# Reading a minibinder's interface with a HAD domain-containing protein

The surface this binder covers is made mostly of loops, with a few helical residues alongside. It includes a cluster of aspartates, an acidic loop with tyrosine, methionine and proline close by, and a patch bearing tryptophan, histidine and arginine. It belongs to a HAD domain-containing protein from Verrucomicrobiaceae, and the sequence shown may be just one domain of that protein.

Target sequence: MSEGERTFRKVALPWMATRAIRGPILFLDIDGVLIAYPEDESMSPHFTPRCVEALKQVLRAVPELRIVFSSTWRLPEHVARLHEQWTAHGLPPELTLDSTPDTRRDDSVAMRTRRGVEIRAWLEAHPEVKRWVAIDDDREGMGGAIEEERCVFTDLRDGLTGEQATRVVAMLRETP

Starting binder, 64 residues: MSRKERIVNMAMNYVAYFYDDEEADEIIARYNNGEIDEEEALEKLVERFPESKILRRLAKEVRE

Predicted structure:
Amino acid sequence: MSEGERTFRKVALPWMATRAIRGPILFLDIDGVLIAYPEDESMSPHFTPRCVEALKQVLRAVPELRIVFSSTWRLPEHVARLHEQWTAHGLPPELTLDSTPDTRRDDSVAMRTRRGVEIRAWLEAHPEVKRWVAIDDDREGMGGAIEEERCVFTDLRDGLTGEQATRVVAMLRETP
Amino acid sequence: MSRKERIVNMAMNYVAYFYDDEEADEIIARYNNGEIDEEEALEKLVERFPESKILRRLAKEVRE
């Protein structure tokens, strides 16, 4: 069986720092993580302040942490809105390191499980990264491509909670 | 507002903000006009934006 070379596009964030990767990595989703979608409310997709505060809890506890976006918000057609929300909620742009590759043009990558493949592709391109956690609300989107024990799965309705943030910190502090 | 109406409202707000798409606007108009129900509206939005995990989840929830 020939292994086809995957064609991935690097998604550049316009505000990203050019620093070398040294600290632990947080793969960060947006919908269902920083944005809660309560079933009984009609809300525009704007960052939920309590979810942002949960993320800030992580950032304060792990100051060397760098963020790699895994969300569709990282794509070129959406990234301006990501930047607007990030800065409007007081999140530091200098901690945003990178984005996972965009596999939309790769027919060998299934749509349903694309998220996990994109995170794994980033990790394979950065083998020096030993400490990482992924936060996402879509367990099925991982498709077994990355270790579930390195993931914190949120509920779409709640987003990231303070309790989950505490767990993320503990996981980031574990020696691999 | 019914549970299904709330779910469709979430989908409509999300689509209007995130995609700004003419075909999606037509789907929403058909729902608002009573031509299609909540389940049909979400099914069509998922078909239009198959990469959206949010729309996929809302479409699943509206059928529950």
């Amino acid at each position: 069986m020939s292994e086809g070379e995957r064609t991935f596009r690097k998604v550049a964030l316009p505000w990203m720092a050019t620093r070398a990767i040294r600290g632990p990595i947080l793969f960060l989703d947006i919908d269902g993580v920083l944005i809660a979608y309560p079933e009984d409310e009609s809300m525009s997709p704007h960052f939920t302040p309590r979810c942002v505060e949960a993320l800030k809890q992580v950032l304060r506890a792990v100051p060397e942490l760098r963020i790699v976006f895994s969300s569709t918000w990282r794509l070129p057609e959406h990234v301006a809105r990501l930047h607007e929300q990030w800065t409007a909620h007081g999140l530091p742009p200098e901690l945003t390191l990178d984005s996972t590759p965009d596999t939309r043009r790769d027919d060998s990558v299934a749509m349903r499980t694309r998220r996990g493949v994109e995170i794994r592709a980033w990790l394979e391109a950065h083998p020096e990264v030993k400490r990482w956690v992924a936060i996402d609300d879509d367990r099925e989107g991982m498709g077994g491509a990355i270790e579930e024990e390195r993931c914190v799965f949120t509920d779409l309705r709640d987003g990231l909670t303070g309790e989950q943030a505490t767990r993320v910190v503990a996981m980031l502090r574990e020696t691999p | 507002m019914s549970r299904k109406e709330r779910i469709v409202n979430m989908a409509m707000n999300y689509v209007a903000y995130f995609y700004d798409d003419e075909e999606a606007d037509e789907i929403i108009a058909r729902y608002n006009n009573g031509e299609i129900d909540e389940e049909e509206a979400l099914e069509k939005l998922v078909e239009r934006f198959p990469e959206s995990k949010i729309l996929r989840r809302l479409a699943k929830e509206v059928r529950e």

All structures and binding changes here are a computational model's predictions, not experimental observations. Each candidate carries one change and is compared with the incumbent, the best design so far.

## Helix 4 and the loop before it

Against the starting design, the predicted outcome for Arg57Lys is a wash. In binder helix 4, Arg57 forms salt bridges with target Asp137 and Asp138, hydrogen bonds to the Asp137 backbone and rests on Leu156. Lysine keeps only the Leu156 contact, suggesting that those polar links add little net benefit.

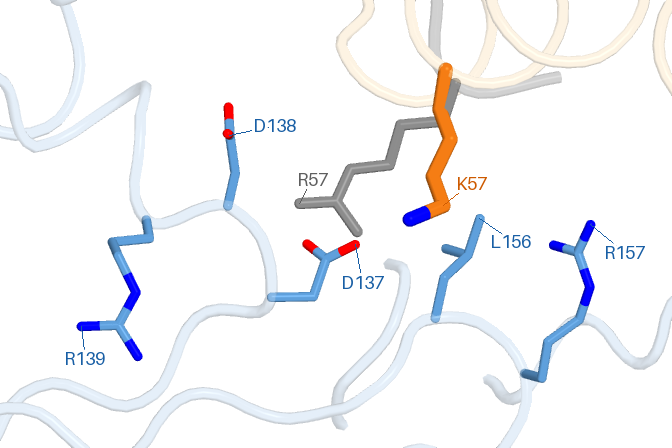
Arg57Lys near target Asp137, Asp138 and Leu156, with the old side chain gray, the new one orange and target residues blue. Dashes in these pictures mark polar contacts in a single prediction; the discussion ignores those that don't recur across predictions.

For Glu51Asp, predicted affinity stays flat. The binder's loop residue Glu51 only grazes target Thr72, while the shorter aspartate lies against target Arg104 and pairs with Arg114. Binder Arg57 meanwhile loses its hydrogen bond to the target backbone and nears target Arg157, which may offset the new salt bridge.

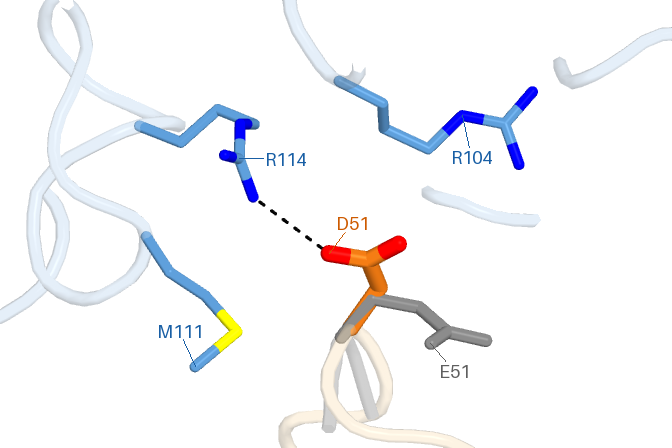
Glu51Asp with target Arg104, Met111 and Arg114.

The binder bearing Arg56Glu is expected to stick as well as the incumbent. In helix 4, Arg56 pairs with target Asp138 but sits close to the like charge of target Arg112. Glutamate gives up the salt bridge and scarcely reaches Arg112, so an attraction and a repulsion plausibly disappear together.

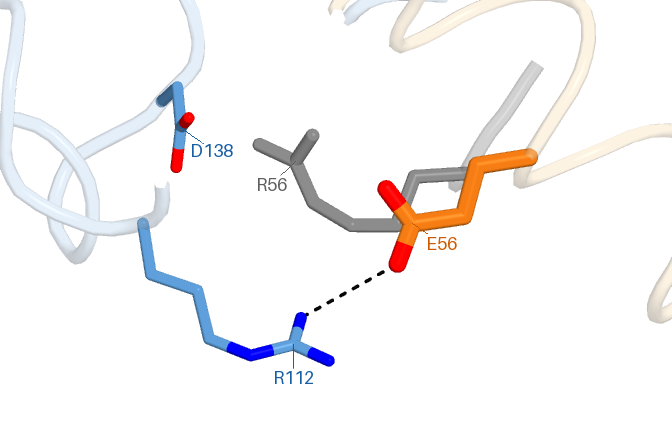
Arg56Glu with target Arg112 and Asp138.

Versus the incumbent, Glu51Arg is predicted to be the weaker binder. Glutamate makes little contact, and the arginine candidate cannot be placed reliably, so there are no new contacts to read. Repulsion is a reasonable guess, since aspartate at this position meets target Arg104 and Arg114.

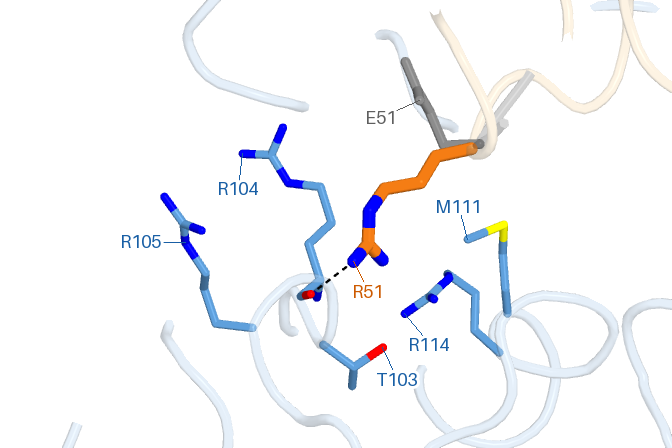
Glu51Arg with target Arg104, Arg105, Met111 and Arg114.

The computed outcome for Arg57Ile is a draw. Isoleucine cannot make arginine's salt bridges to target Asp137 and Asp138, or its hydrogen bond, but it still touches Leu156. Arginine, lysine and isoleucine all offer that leucine some hydrocarbon, which may be all this position needs.

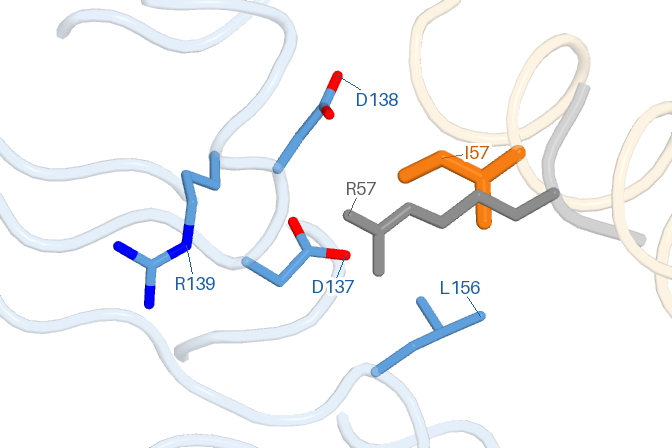
Arg57Ile with target Asp137, Asp138 and Leu156.

With Lys53Arg, predicted affinity holds level. From helix 4, Lys53 reaches into the target's aspartate cluster, pairing with Asp29, Asp136 and Asp137 and hydrogen bonding to the Asp31 backbone. Arginine loses that bond, trades Asp137 for Asp138 and lies against target Arg115, a like charge for either residue. This looks like an exchange of comparable arrangements.

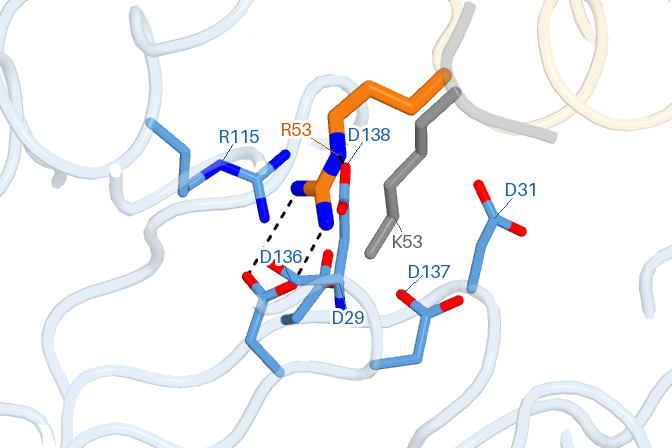
Lys53Arg among target Asp29, Asp31, Arg115, Asp136, Asp137 and Asp138.

A binder carrying Lys53Tyr is modelled to hold on as well as the incumbent. Lysine's salt bridges vanish, and tyrosine instead rests on target Arg115, Asp137 and Asp138, with a hydrogen bond to Asp137. Charged groups pay to shed water and lysine also has Arg115 nearby, which may be why a neutral ring can match it. The starting design remains the incumbent.

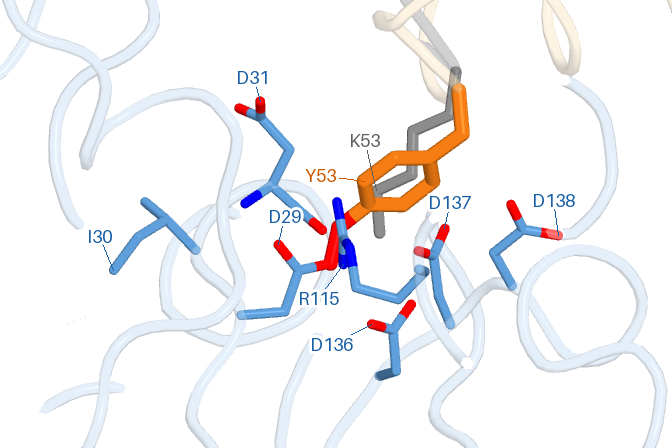
Lys53Tyr with target Asp29, Arg115, Asp136, Asp137 and Asp138.

## Along helix 1

Tyr14Phe is predicted to be as good a binder as the incumbent. In binder helix 1, Tyr14 hydrogen bonds to target Asp31 and lies against Asp31, Tyr37 and Pro45. Without the hydroxyl, only the Pro45 contact remains. The contacts do not explain why this costs nothing apparent in the starting design.

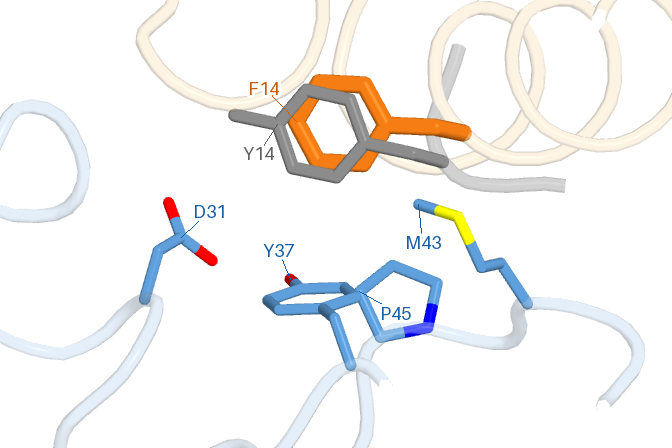
Tyr14Phe with target Asp31, Tyr37, Met43 and Pro45.

The predicted outcome for Ile7Arg is a large gain. Ile7, early in helix 1, hardly reaches target Glu39. Arginine lies along Glu39 and hydrogen bonds to the backbone of target Tyr37 and Pro38, while binder Met10 picks up target Ser42. A long side chain tipped with hydrogen-bond donors suits a loop's exposed carbonyls, apparently enough to outweigh the nearby positive charge of target Arg157. This candidate becomes the incumbent.

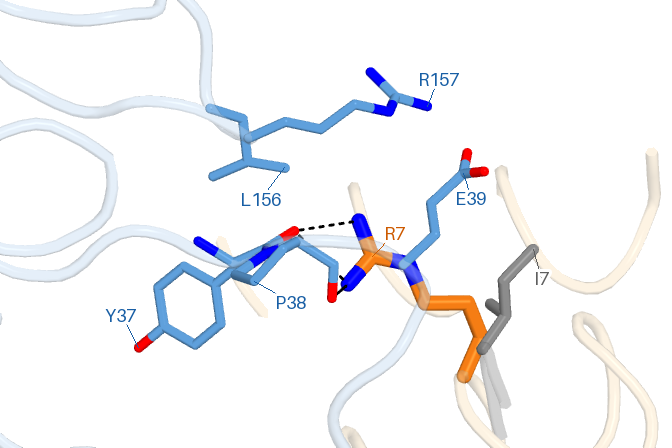
Ile7Arg with target Tyr37, Pro38, Glu39 and Arg157.

For Asn13Gln, predicted affinity goes down. Binder Asn13 hydrogen bonds to the backbone of target Ser42, whereas glutamine merely brushes Ser42, Met43 and Ser44. Binder Met10 also loses its Ser42 contact. The amide group is the same, so the extra methylene probably carries it out of position.

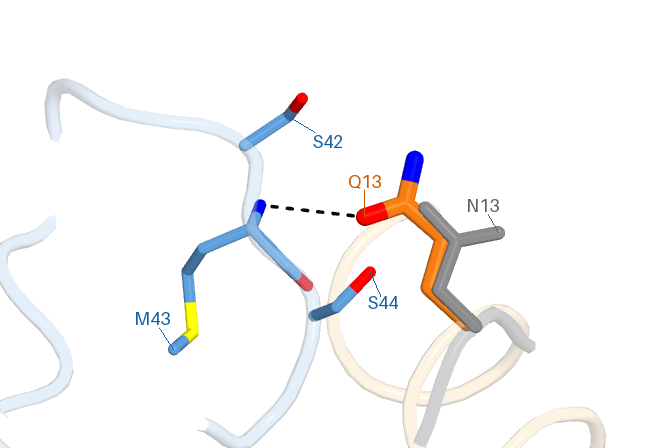
Asn13Gln with target Ser42, Met43 and Ser44.

The binder bearing Phe18Met is expected to stick better than the incumbent. At the end of helix 1, Phe18 contacts target Thr72, Trp73 and His78, and its backbone hydrogen bonds to His78 and Arg81. Methionine keeps all of this except Thr72, and binder Asn13 gains contact with target Met43. A flexible side chain may settle here more easily than a rigid ring, though the contacts alone do not establish that. Met18 joins Arg7 in the new incumbent.

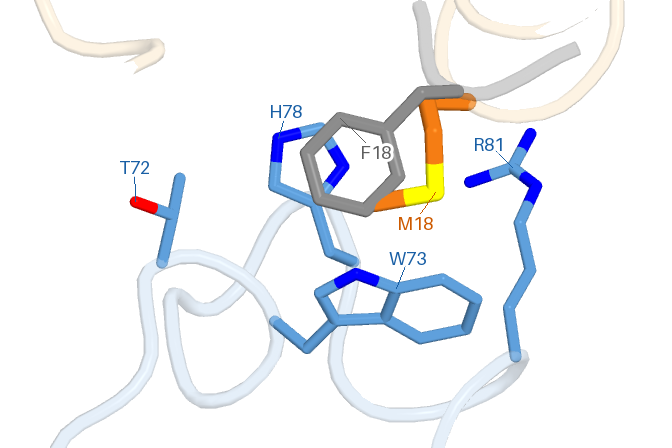
Phe18Met with target Thr72, Trp73, His78 and Arg81.

Versus this incumbent, Asn9Arg is predicted to be an equally good binder. Both residues only skim target Ser42 from helix 1. Extra length and charge seem to offer little where the side chain finds no partner.

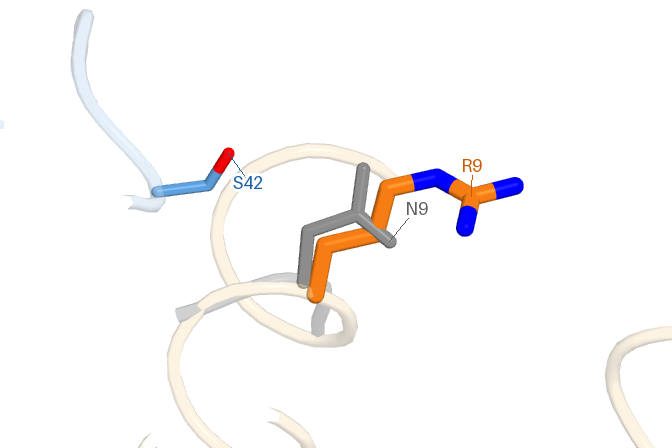
Asn9Arg beside target Ser42.

## Around target Asp31 and Tyr37

The computed outcome for Ile54Arg is a large loss. Ile54, in binder helix 4, nestles against target Asp31, Tyr37 and Leu156. The arginine candidate has no dependable modelled arrangement, so the reason is uncertain. A bulky charged group probably fits poorly between the tyrosine and leucine, even with an aspartate nearby.

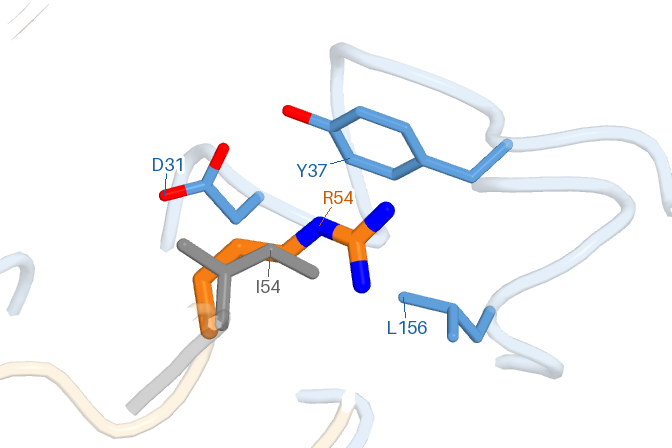
Ile54Arg with target Asp31, Tyr37 and Leu156.

With Tyr14Arg, predicted affinity falls. Tyrosine hydrogen bonds to target Asp31 and covers Pro45. Arginine forms a salt bridge with Asp31 and a hydrogen bond with target Tyr37, but leaves Pro45, and binder Asn13 loses target Met43. The charge pair apparently cannot replace a ring that fits against the proline.

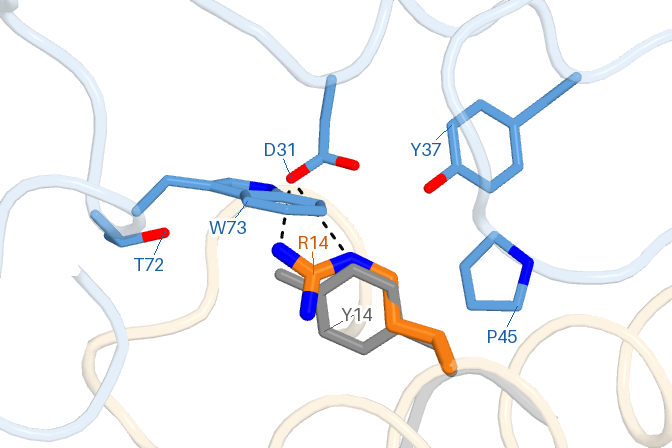
Tyr14Arg with target Asp31, Tyr37, Pro45 and Trp73.

A binder carrying Arg7Gln is modelled to hold on less well than the incumbent. Arginine's bonds to the backbone of target Tyr37 and Pro38 go, as does its Glu39 contact, and glutamine finds no lasting partner. Binder Met10 and Asn13 also lose target Ser42 and Met43, respectively. Since isoleucine also falls short here, arginine's reach and charged tip seem to matter more than polarity alone.

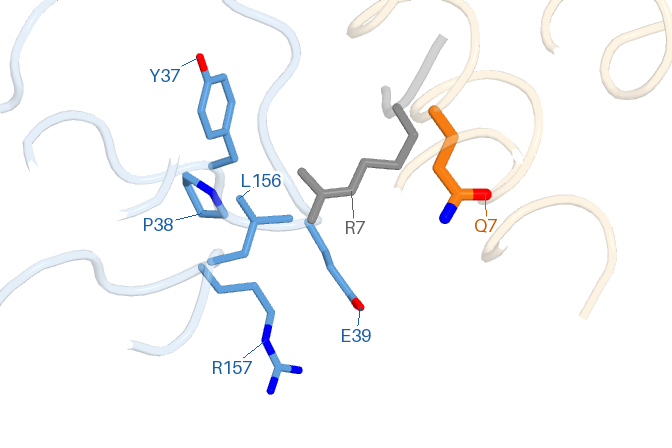
Arg7Gln with target Tyr37, Pro38, Glu39 and Arg157.

Met10Tyr is predicted to be a weaker binder than the incumbent. In helix 1, Met10 lies against target Tyr37, Ser42 and Met43. Tyrosine hydrogen bonds to Tyr37 and spreads over Met43, Ser44 and Pro45, but binder Tyr14 loses its hold on target Asp31, and binder Asn13 loses Met43. The larger ring seems to make its contacts at its neighbors' expense.

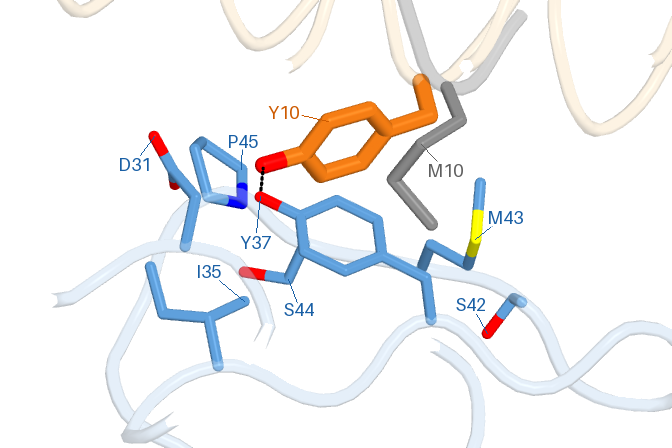
Met10Tyr with target Asp31, Tyr37, Ser42, Met43, Ser44 and Pro45.

The predicted outcome for Tyr14Phe, now made alongside Arg7 and Met18, is a large loss. As before, phenylalanine keeps target Pro45 and loses Asp31. This time binder Arg7 also loses its bonds to the backbone of target Tyr37 and Pro38, and binder Arg6 leaves target Asp40. New contacts from binder Glu51 and Lys53 do not compensate. The hydroxyl may hold helix 1 where Arg7 can reach the loop, a role it would not have in the starting design. A change that is harmless in one background can be costly in another.

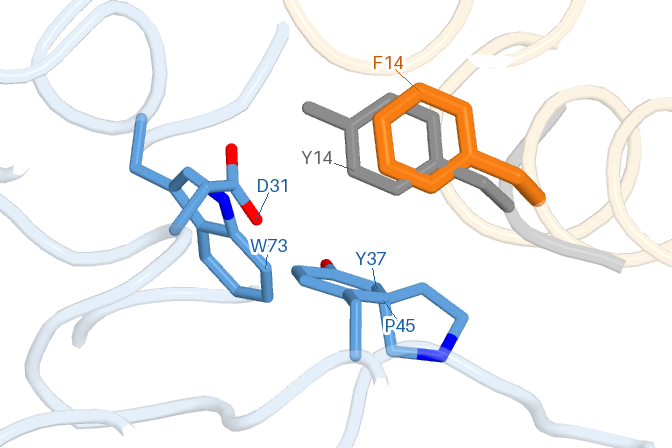
Tyr14Phe with target Asp31, Tyr37, Pro45 and Trp73.

For Ile54Met, predicted affinity goes up. Methionine touches the same target residues as isoleucine: Asp31, Tyr37 and Leu156. The differences lie elsewhere, as binder Asn13 gains a hydrogen bond to target Ser42, binder Tyr14 meets target Tyr37, and binder Glu51 meets target Leu75. Unbranched and still nonpolar, methionine may let the whole binder seat more snugly. This candidate becomes the incumbent.

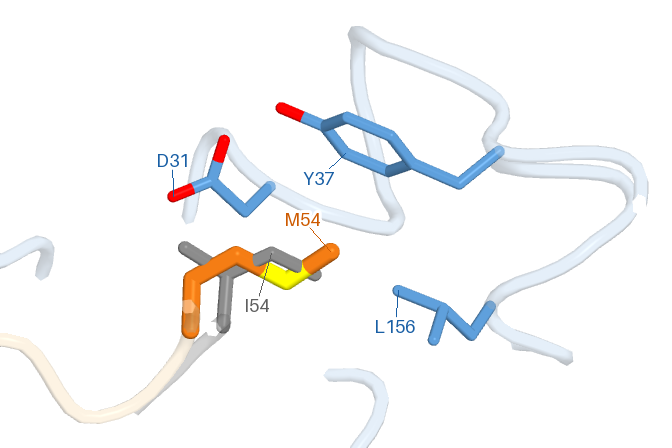
Ile54Met with target Asp31, Tyr37 and Leu156.

## The edge near target Glu39

The binder bearing Arg3Tyr is expected to stick less well than the incumbent. At the start of helix 1, Arg3 now only grazes target Glu39, whereas tyrosine lies against it. Binder Arg6 gains a hydrogen bond to the Glu39 backbone, and binder Lys53 pairs with target Asp29. These added contacts do not explain the loss, although removing a positive charge near an acidic loop could contribute. Arg3 stays.

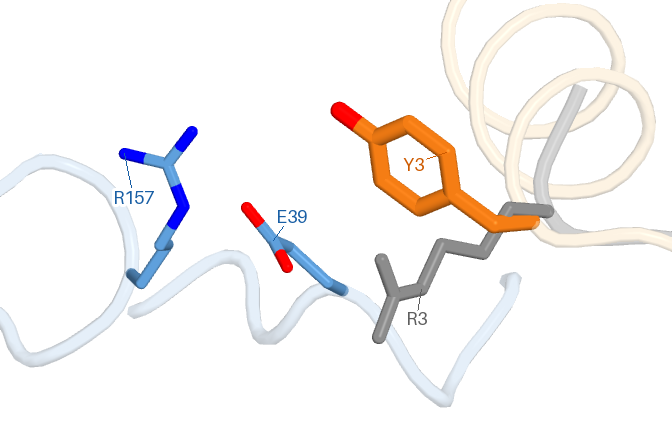
Arg3Tyr with target Glu39 and Arg157.

## The interface as a whole

The best design carries Ile7Arg, Phe18Met and Ile54Met. It is predicted to bind far better than the starting design, and its interface is modelled with confidence.

Final binder: MSRKERRVNMAMNYVAYMYDDEEADEIIARYNNGEIDEEEALEKLVERFPESKMLRRLAKEVRE

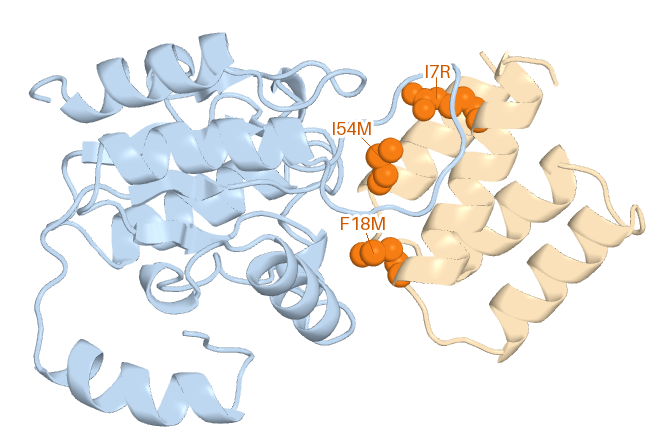
The final complex, with the target pale blue, the binder pale orange and side chains that differ from the start as orange spheres.

The predictions favor a binder whose helix 1 grips the target loop running from Tyr37 to Pro45. That calls for arginine at binder position 7 to reach the loop's backbone, methionine at 10, and a short amide at 13 to meet target Ser42. Once Arg7 and Met18 are present, position 14 needs tyrosine, with its ring on target Pro45 and its hydroxyl on Asp31. Flexible, nonpolar methionine is favored both at 18, against target Trp73 and His78, and at 54, against target Asp31, Tyr37 and Leu156. Binder Tyr17 and Tyr19 also contact the patch around target His78 and Arg81, but their importance is untested.

Binder positions 53, 56 and 57 tolerate quite different side chains in the starting design despite their salt bridges, and position 9 appears indifferent to asparagine or arginine. The predictions argue against arginine at 14, 51 or 54, glutamine at 7 or 13, tyrosine at 3 or 10, and phenylalanine at 14 in the improved binder. On this target, they favor side chains that fit while preserving their neighbors' contacts over those that simply add a salt bridge.